# Antibody mutants against a cytoskeleton assembly control protein

The target is a cytoskeleton assembly control protein from Rhodopirellula europaea: MTEKKVAKSVDVLDSTKTRTWIDNTGNWGTDGRLVEVRENEIQILKTNGRTCTVPMERLSEADRAYVDSIRAQVSELLFAMASVD

Starting Fv, numbered sequentially along each chain: VH: DVQLQESGPSLVKPSQTLSLTCSVTGDSITSQTWSWIRKFPGNRLEYMGYVAQLGATGYNPSLKSRISITRDTSKNQYYLDLNSVTTEDTATYYCANGQLTYWGQGTLVTVSA VL: DIVLTQSPATLSVTPGNSVSLSCRASQSVRGWLHWYQQKSHESPRLLIKFANELESGIPSRFSGSGSGTDFTLSINSVETEDFGMYFCQQSFDEPPTFGGGTKLEIK

Backbone model:
């Protein structure tokens, strides 16, 4: 059960879809998918195969809400798996 | 109504640190991202880096070990420090907001022995 | 880094005529391409954002087109205040980069 929780949280980040990211200035963008969420920054795998690290505070409101939704999915999944135990 | 003004020395010696101040009026520096850009002789523009509204920074990799952008929110100012300068750092330096819609007037910094 | 190549380097035009300025990217920047004007002793001024969106307060004789790697700034009926430098800038991939500029001058 514990091993299944870890595998499923990895699957959430491995299954993120490519999207257009726009920063909070509205002037900067890129295409990529969310691959890592840290406390104050994220990593995006860009469509050119390179990664970039972006501070959470640089994200547009919509992109921050998206990152928060992914955090919530992982957190809900881990809670639900623990409750089954 | 947002205005930016660069200030600092116009002459810096090689190997020293170039230090500039951007004074912002008409908005709080905690309200958005603020940038430094420079224009070399010959009209080449280079984006140098930014400081975001909560203090996170990002730098052009070409400058990564030499550049530092900091701020003082009580003075509504943000700063550029560029270490170990050479004559190739001679440029007009601009501060700007994150959307690059408001620019300071620019300040020429010459690096010369 | 994404290299932006602007051509021609200098463009001489008689006021009243129309011109087009080219910007080409070394790899696709999709629509994240912006145009600035800079006159002597002034700061850059944003004209066009996202390839074709006219910035507020910019005259409608300015327009932009293109996507991917090839972009054009067009000025219909050039006026005397339009002379100066024009730069493209991409914000698709870090670091943001600028083109080398096109000087628009009176013929």
């Amino acid at each position: 059960m514990t091993e299944k929780k870890v595998a499923k949280s990895v699957d959430v980040l491995d299954s993120t879809k490519t999207r257009t990211w726009i920063d909070n200035t509205g002037n900067w963008g890129t295409d990529g998918r969310l691959v890592e969420v840290r406390e104050n920054e994220i990593q995006i795998l860009k469509t050119n195969g390179r990664t970039c690290t972006v501070p959470m505070e640089r994200l547009s409101e919509a992109d921050r809400a998206y990152v928060d939704s992914i955090r919530a999915q992982v957190s809900e999944l881990l809670f639900a798996m623990a409750s089954v135990d | 109504d947002v205005q930016l003004q660069e200030s600092g020395p116009s002459l810096v010696k090689p190997s020293q640190t170039l230090s500039l101040t951007c004074s912002v009026t008409g908005d709080s520096i905690t309200s958005q991202t603020w940038s430094w850009i420079r224009k070399f002789p010959g009209n080449r523009l280079e984006y140098m880096g930014y400081v975001a509204q909560l203090g996170a920074t990002g730098y052009n990799p070409s400058l990564k070990s030499r550049i530092s952008i900091t701020r003082d929110t009580s003075k509504n100012q943000y700063y550029l420090d560029l270490n170990s300068v050479t004559t190739e750092d001679t440029a007009t330096y601009y501060c700007a907001n994150g959307q690059l819609t408001y620019w300071g007037q620019g300040t020429l910094v010459t690096v010369s022995a | 880094d994404i290299v932006l190549t602007q051509s021609p380097a200098t463009l001489s035009v008689t006021p009243g005529n129309s011109v087009s300025l080219s910007c080409r990217a070394s790899q696709s920047v999709r629509g994240w391409l912006h145009w600035y004007q800079q006159k002597s002793h002034e700061s850059p001024r944003l004209l066009i954002k996202f390839a074709n969106e006219l910035e507020s307060g910019i005259p409608s004789r300015f327009s932009g087109s293109g996507s991917g790697t090839d972009f054009t700034l067009s000025i219909n009926s050039v006026e005397t205040e339009d002379f100066g430098m024009y730069f493209c800038q991409q914000s698709f991939d870090e670091p943001p980069t600028f083109g080398g500029g096109t000087k628009l001058e009176i013929k």

All structures and binding effects described here are computed predictions, not measurements.

## Mutant 1

With heavy A52L, heavy G98T and light D93G, predicted affinity increases greatly. In CDR-H2, heavy A52 packs only against target E57, while leucine also reaches P55 and R58, a plausible source of the gain. Heavy 98 loses its backbone hydrogen bond to target W28 and just grazes N27. Light 93 trades a salt bridge with target K46 for a backbone hydrogen bond to W28. Nearby, heavy Y50 gains packing on target P55, and light Q27 hydrogen-bonds to target N48. All three mutations are kept.

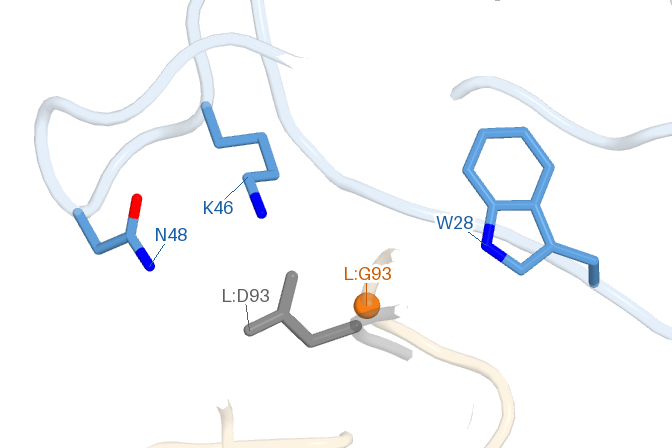
Light D93G near target W28, K46 and N48, with the old side chain gray, the new one orange and target residues blue. In every panel, a dashed line is a polar contact in that particular model; some don't hold up in repeat predictions, and the text doesn't count them.

## Mutant 2

Heavy Q53Y and A56I make predicted binding much weaker than in the best design so far. Both original residues hydrogen-bond to target E57 through their backbones, and heavy A56 also packs against P55 and E57. The mutant cannot be placed reliably, so its contacts are unknown; extra bulk may push the loop away.

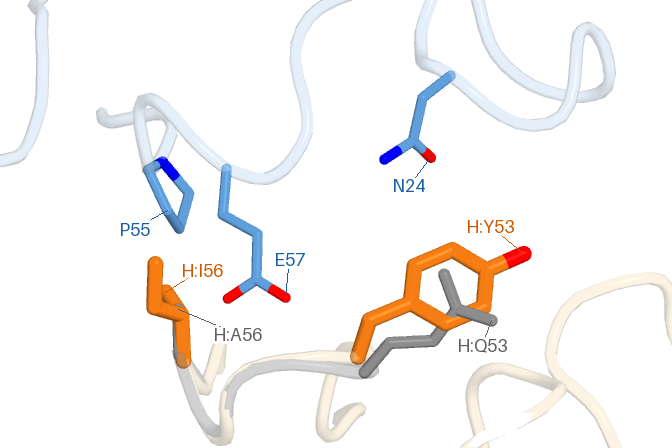
Heavy A56I and Q53Y, overlaid on the earlier pose, near target N24, P55 and E57.

## Mutant 3

The predicted effect of heavy L52Y and L54P is strongly negative, and the complex becomes uncertain. Tyrosine may not fit where heavy L52 meets target P55, E57 and R58. Proline lacks an amide hydrogen, which could break the backbone bond from heavy 54 to E57.

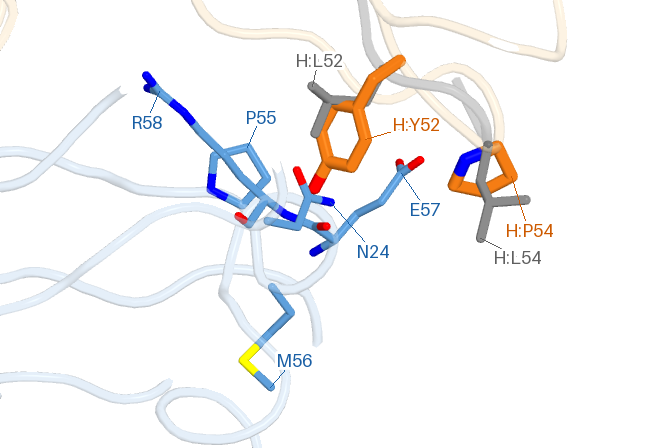
Heavy L52Y and L54P, overlaid on the earlier pose, beside target P55, E57 and R58.

## Mutant 4

Combining heavy A56L, heavy T57Y and light S91I sharply decreases predicted affinity. Heavy A56 sits against target P55 and E57, heavy T57 only brushes P55, and light S91 hydrogen-bonds to the backbone of target N27 and G29. No dependable model results. Isoleucine removes serine's hydroxyl, and all three replacements could cause crowding.

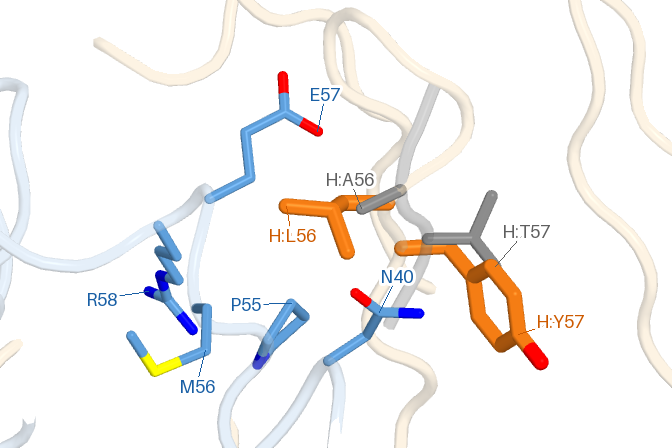
Heavy A56L and T57Y, overlaid on the earlier pose, near target P55, E57 and R58.

## Mutant 5

Heavy Q99D with light F92Y gives far weaker predicted binding. Heavy Q99 packs against target T25 and N27, while light F92 lies along target G29, T30 and D31. Burying a new charge or hydroxyl could be costly, but without a trustworthy structure the cause stays open.

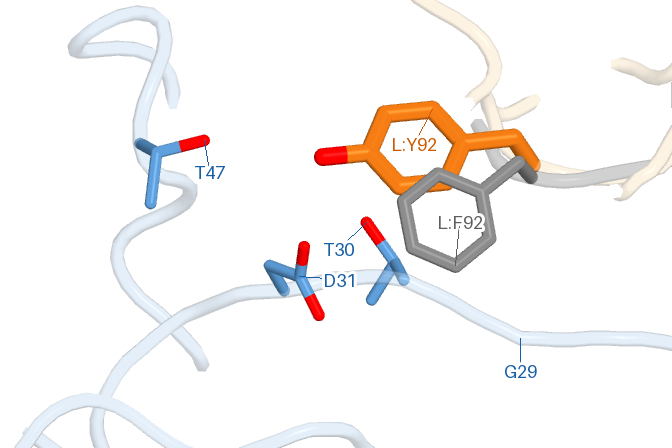
Light F92Y beside target G29, T30 and D31.

## Mutant 6

Predicted affinity decreases steeply with heavy Q53H and light S91L. The new contacts cannot be resolved. Heavy Q53 bonds to target E57 through its backbone, which histidine could also do. Leucine at light 91, however, cannot reproduce serine's side-chain hydrogen bond to the target N27 backbone, making it a plausible cause.

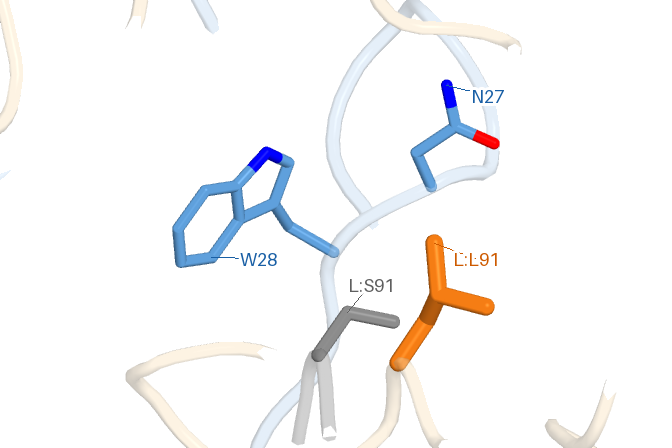
Light S91L beside target N27 and W28.

## Mutant 7

For heavy Q53K and light W32F, the predicted effect is positive. Heavy K53 retains the backbone bond to target E57 and adds positive charge near that acid, though no salt bridge appears. The smaller light F32 in CDR-L1 still packs against target I22, N27 and W28 but leaves G26 and G29. Heavy Q99 loses its packing on target T25, and light Q27 its bond to target N48. These contacts do not explain the gain. Both mutations carry forward.

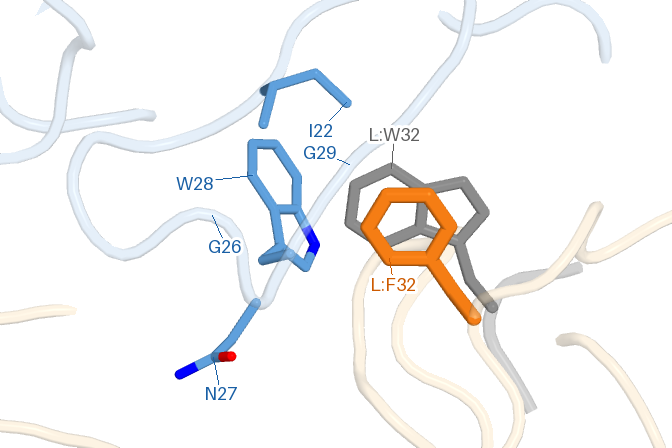
Light W32F among target I22, G26, N27, W28 and G29.

## Mutant 8

Heavy L54K and light S91T strengthen predicted binding. Heavy K54 keeps leucine's packing and backbone bond with target E57, and its charge may suit that neighbor. In CDR-L3, light T91 preserves serine's bonds to target N27 and G29 and adds packing against W28. Threonine seems to supply a useful methyl without sacrificing the hydroxyl, though neither mutation is tested alone. This becomes the best design so far.

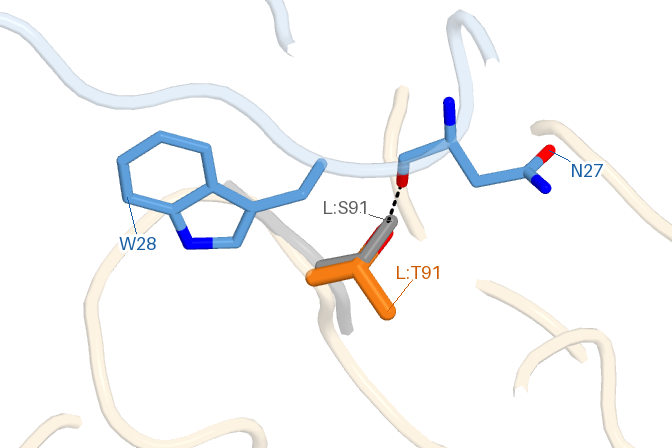
Light S91T beside target N27 and W28.

## Mutant 9

With heavy G55Q and light G93R, predicted binding is much weaker. Heavy G55 has only glancing contact with target E57, and light G93 pairs backbone to backbone with target G29. The mutant's placement is unreliable. Either loop may need glycine's flexibility, and arginine could be repelled by target K46.

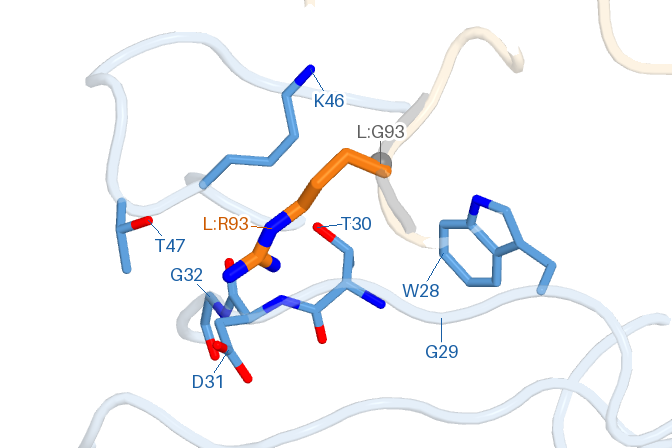
Light G93R, overlaid on the earlier pose, near target W28, G29 and K46.

## Mutant 10

Heavy Y50I and Q99R bring a large decrease in predicted affinity and leave the binding geometry unclear. Heavy Y50 packs against target P55 and R58 and hydrogen-bonds to R58, whereas isoleucine has neither ring nor hydroxyl. Heavy Q99 is by now marginal to target T25 and N27, although arginine there could still interfere.

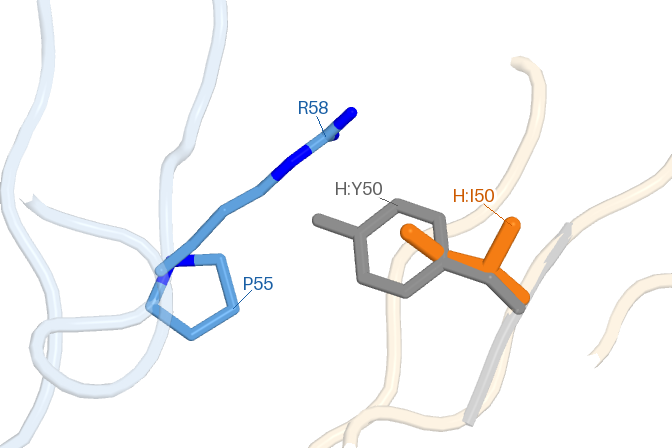
Heavy Y50I, overlaid on the earlier pose, beside target P55 and R58.

## Mutant 11

Together, heavy L52K, light F32M and light T91N have a strongly negative predicted effect. No credible complex emerges. Lysine puts positive charge where leucine packs against target R58. Methionine removes the ring lying against target I22, N27 and W28, and asparagine lacks the threonine methyl that may support packing on W28. Any of these could contribute.

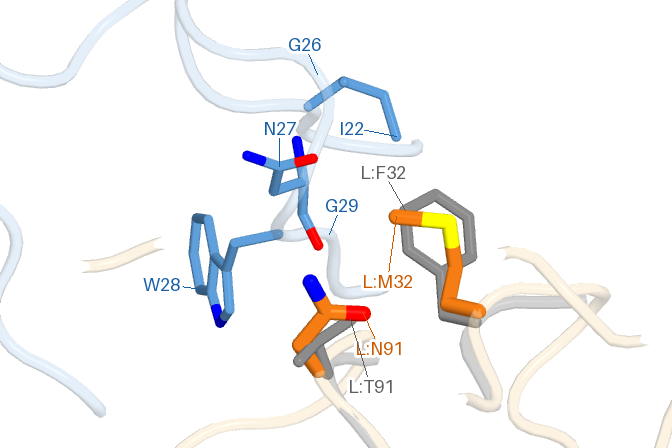
Light F32M and T91N, overlaid on the earlier pose, near target I22, N27 and W28.

## Mutant 12

Predicted binding is far weaker with heavy Y50V and L52I. Both original residues cover target P55 and R58, and the mutant's arrangement is uncertain. Valine loses tyrosine's reach and hydrogen bond, while isoleucine branches closer to the backbone than leucine. Hydrophobicity alone appears insufficient here.

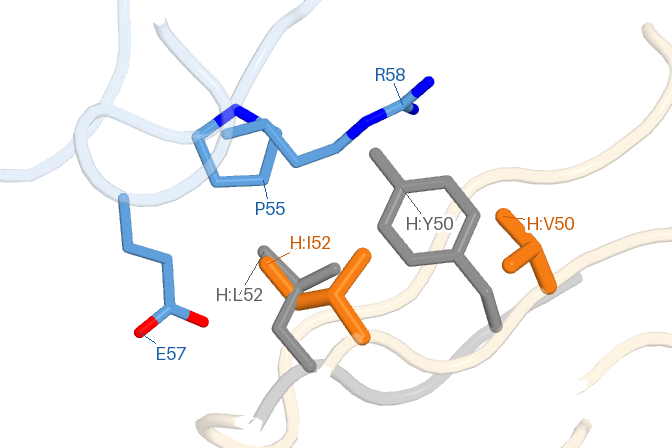
Heavy L52I and Y50V beside target P55, E57 and R58.

## Mutant 13

Heavy Y50S plus light T91N greatly decreases predicted affinity, leaving no reliable view of the contacts. Serine keeps a hydroxyl but is probably too short to reach target R58 as tyrosine does. Asparagine may not match threonine's fit against target N27 and W28.

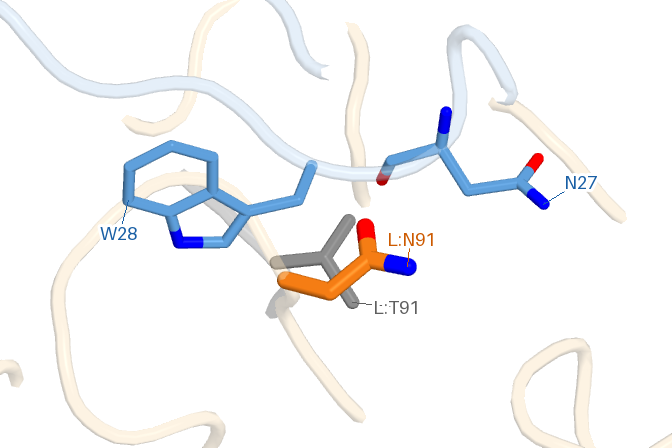
Light T91N, overlaid on the earlier pose, beside target N27 and W28.

## Mutant 14

Light T91S and G93D restore two starting residues, and predicted binding is weaker. Light S91 keeps its hydrogen bonds but loses packing against target W28. Light D93 retains the backbone bond to target G29 and regains the salt bridge with K46, while light F92 gains a backbone bond to target T30. These added polar contacts apparently do not make up for the lost packing or the loss of glycine's flexibility.

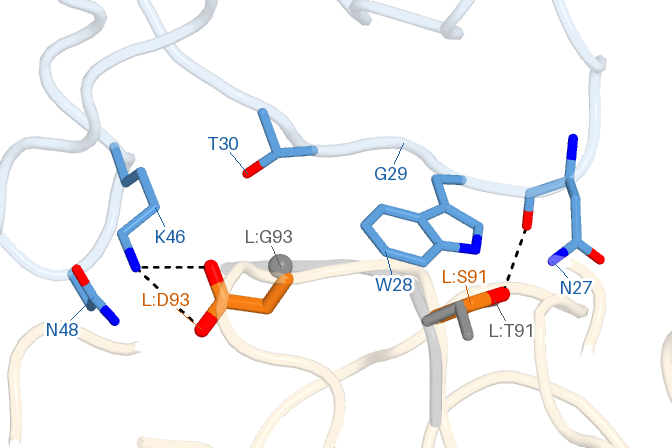
Light G93D and T91S near target N27, W28, G29 and K46.

## Mutant 15

The predicted effect of heavy L52N and K54A is large and negative. Asparagine replaces the nonpolar surface against target P55, E57 and R58, and alanine removes the long, charged side chain beside E57. Reduced packing is a reasonable guess, but the model is too uncertain to show it.

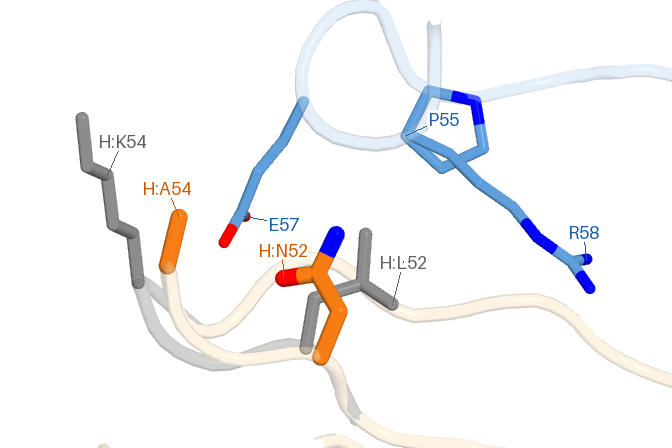
Heavy L52N and K54A, overlaid on the earlier pose, beside target P55, E57 and R58.

## Mutant 16

With heavy Y50M, heavy G55N and light E94F, predicted affinity decreases sharply. Light E94 packs against target W28 and C52, bonds to K46 through its backbone and forms a salt bridge with R58. The mutant has no dependable placement. Phenylalanine cannot form that bridge, and methionine lacks heavy Y50's hydroxyl, so R58 may lose both polar partners. Asparagine may also constrain the loop near target E57.

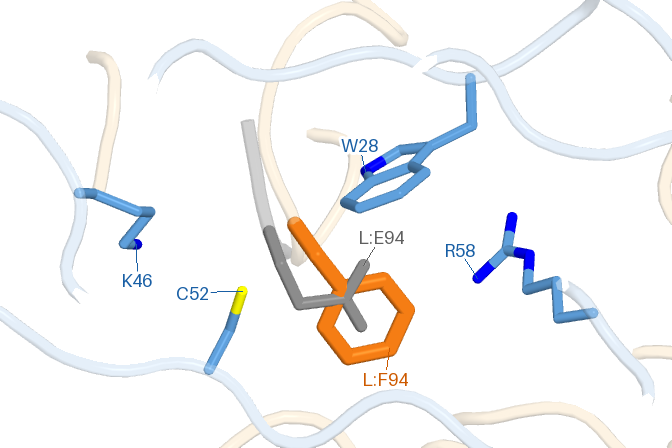
Light E94F, overlaid on the earlier pose, among target W28, K46, C52 and R58.

## Best design and what the target favors

Mutant 8 is the best overall, carrying heavy A52L, Q53K, L54K and G98T with light W32F, S91T and D93G. Its predicted binding is much stronger than that of the starting design, and its modelled interface is moderately confident.

Final sequence: VH: DVQLQESGPSLVKPSQTLSLTCSVTGDSITSQTWSWIRKFPGNRLEYMGYVLKKGATGYNPSLKSRISITRDTSKNQYYLDLNSVTTEDTATYYCANTQLTYWGQGTLVTVSA VL: DIVLTQSPATLSVTPGNSVSLSCRASQSVRGFLHWYQQKSHESPRLLIKFANELESGIPSRFSGSGSGTDFTLSINSVETEDFGMYFCQQTFGEPPTFGGGTKLEIK

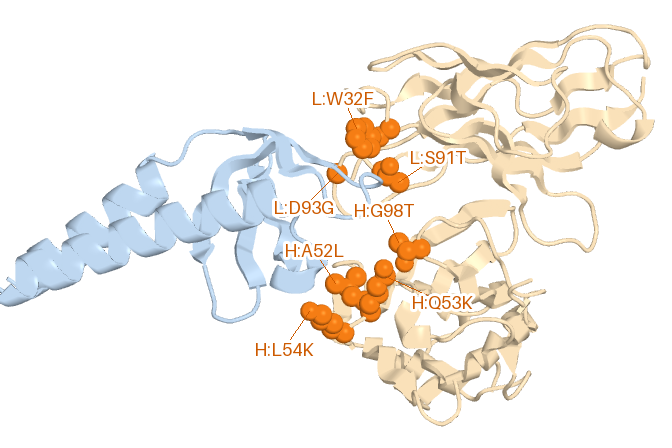
The final complex, with the target pale blue, the binder pale orange and side chains that differ from the start as orange spheres.

Around target P55, E57 and R58, the predictions favor tyrosine at heavy 50, leucine at heavy 52 and a small alanine at heavy 56. Heavy 53, 54 and 56 hold E57 through their backbones, and lysine suits the first two. Acidic light E94 complements R58.

Along target N27 to D31, the predictions favor phenylalanine at light 32, 50 and 92, a small hydroxyl-bearing threonine at light 91 and glycine at light 93. Light R30 supplies a salt bridge to target D31.

The predictions argue against replacing heavy Y50, enlarging heavy 55 or 56, putting proline at heavy 54, placing larger residues at light 91 or removing the charge of light E94. Every mutant combines mutations, so these preferences for single positions remain inferences.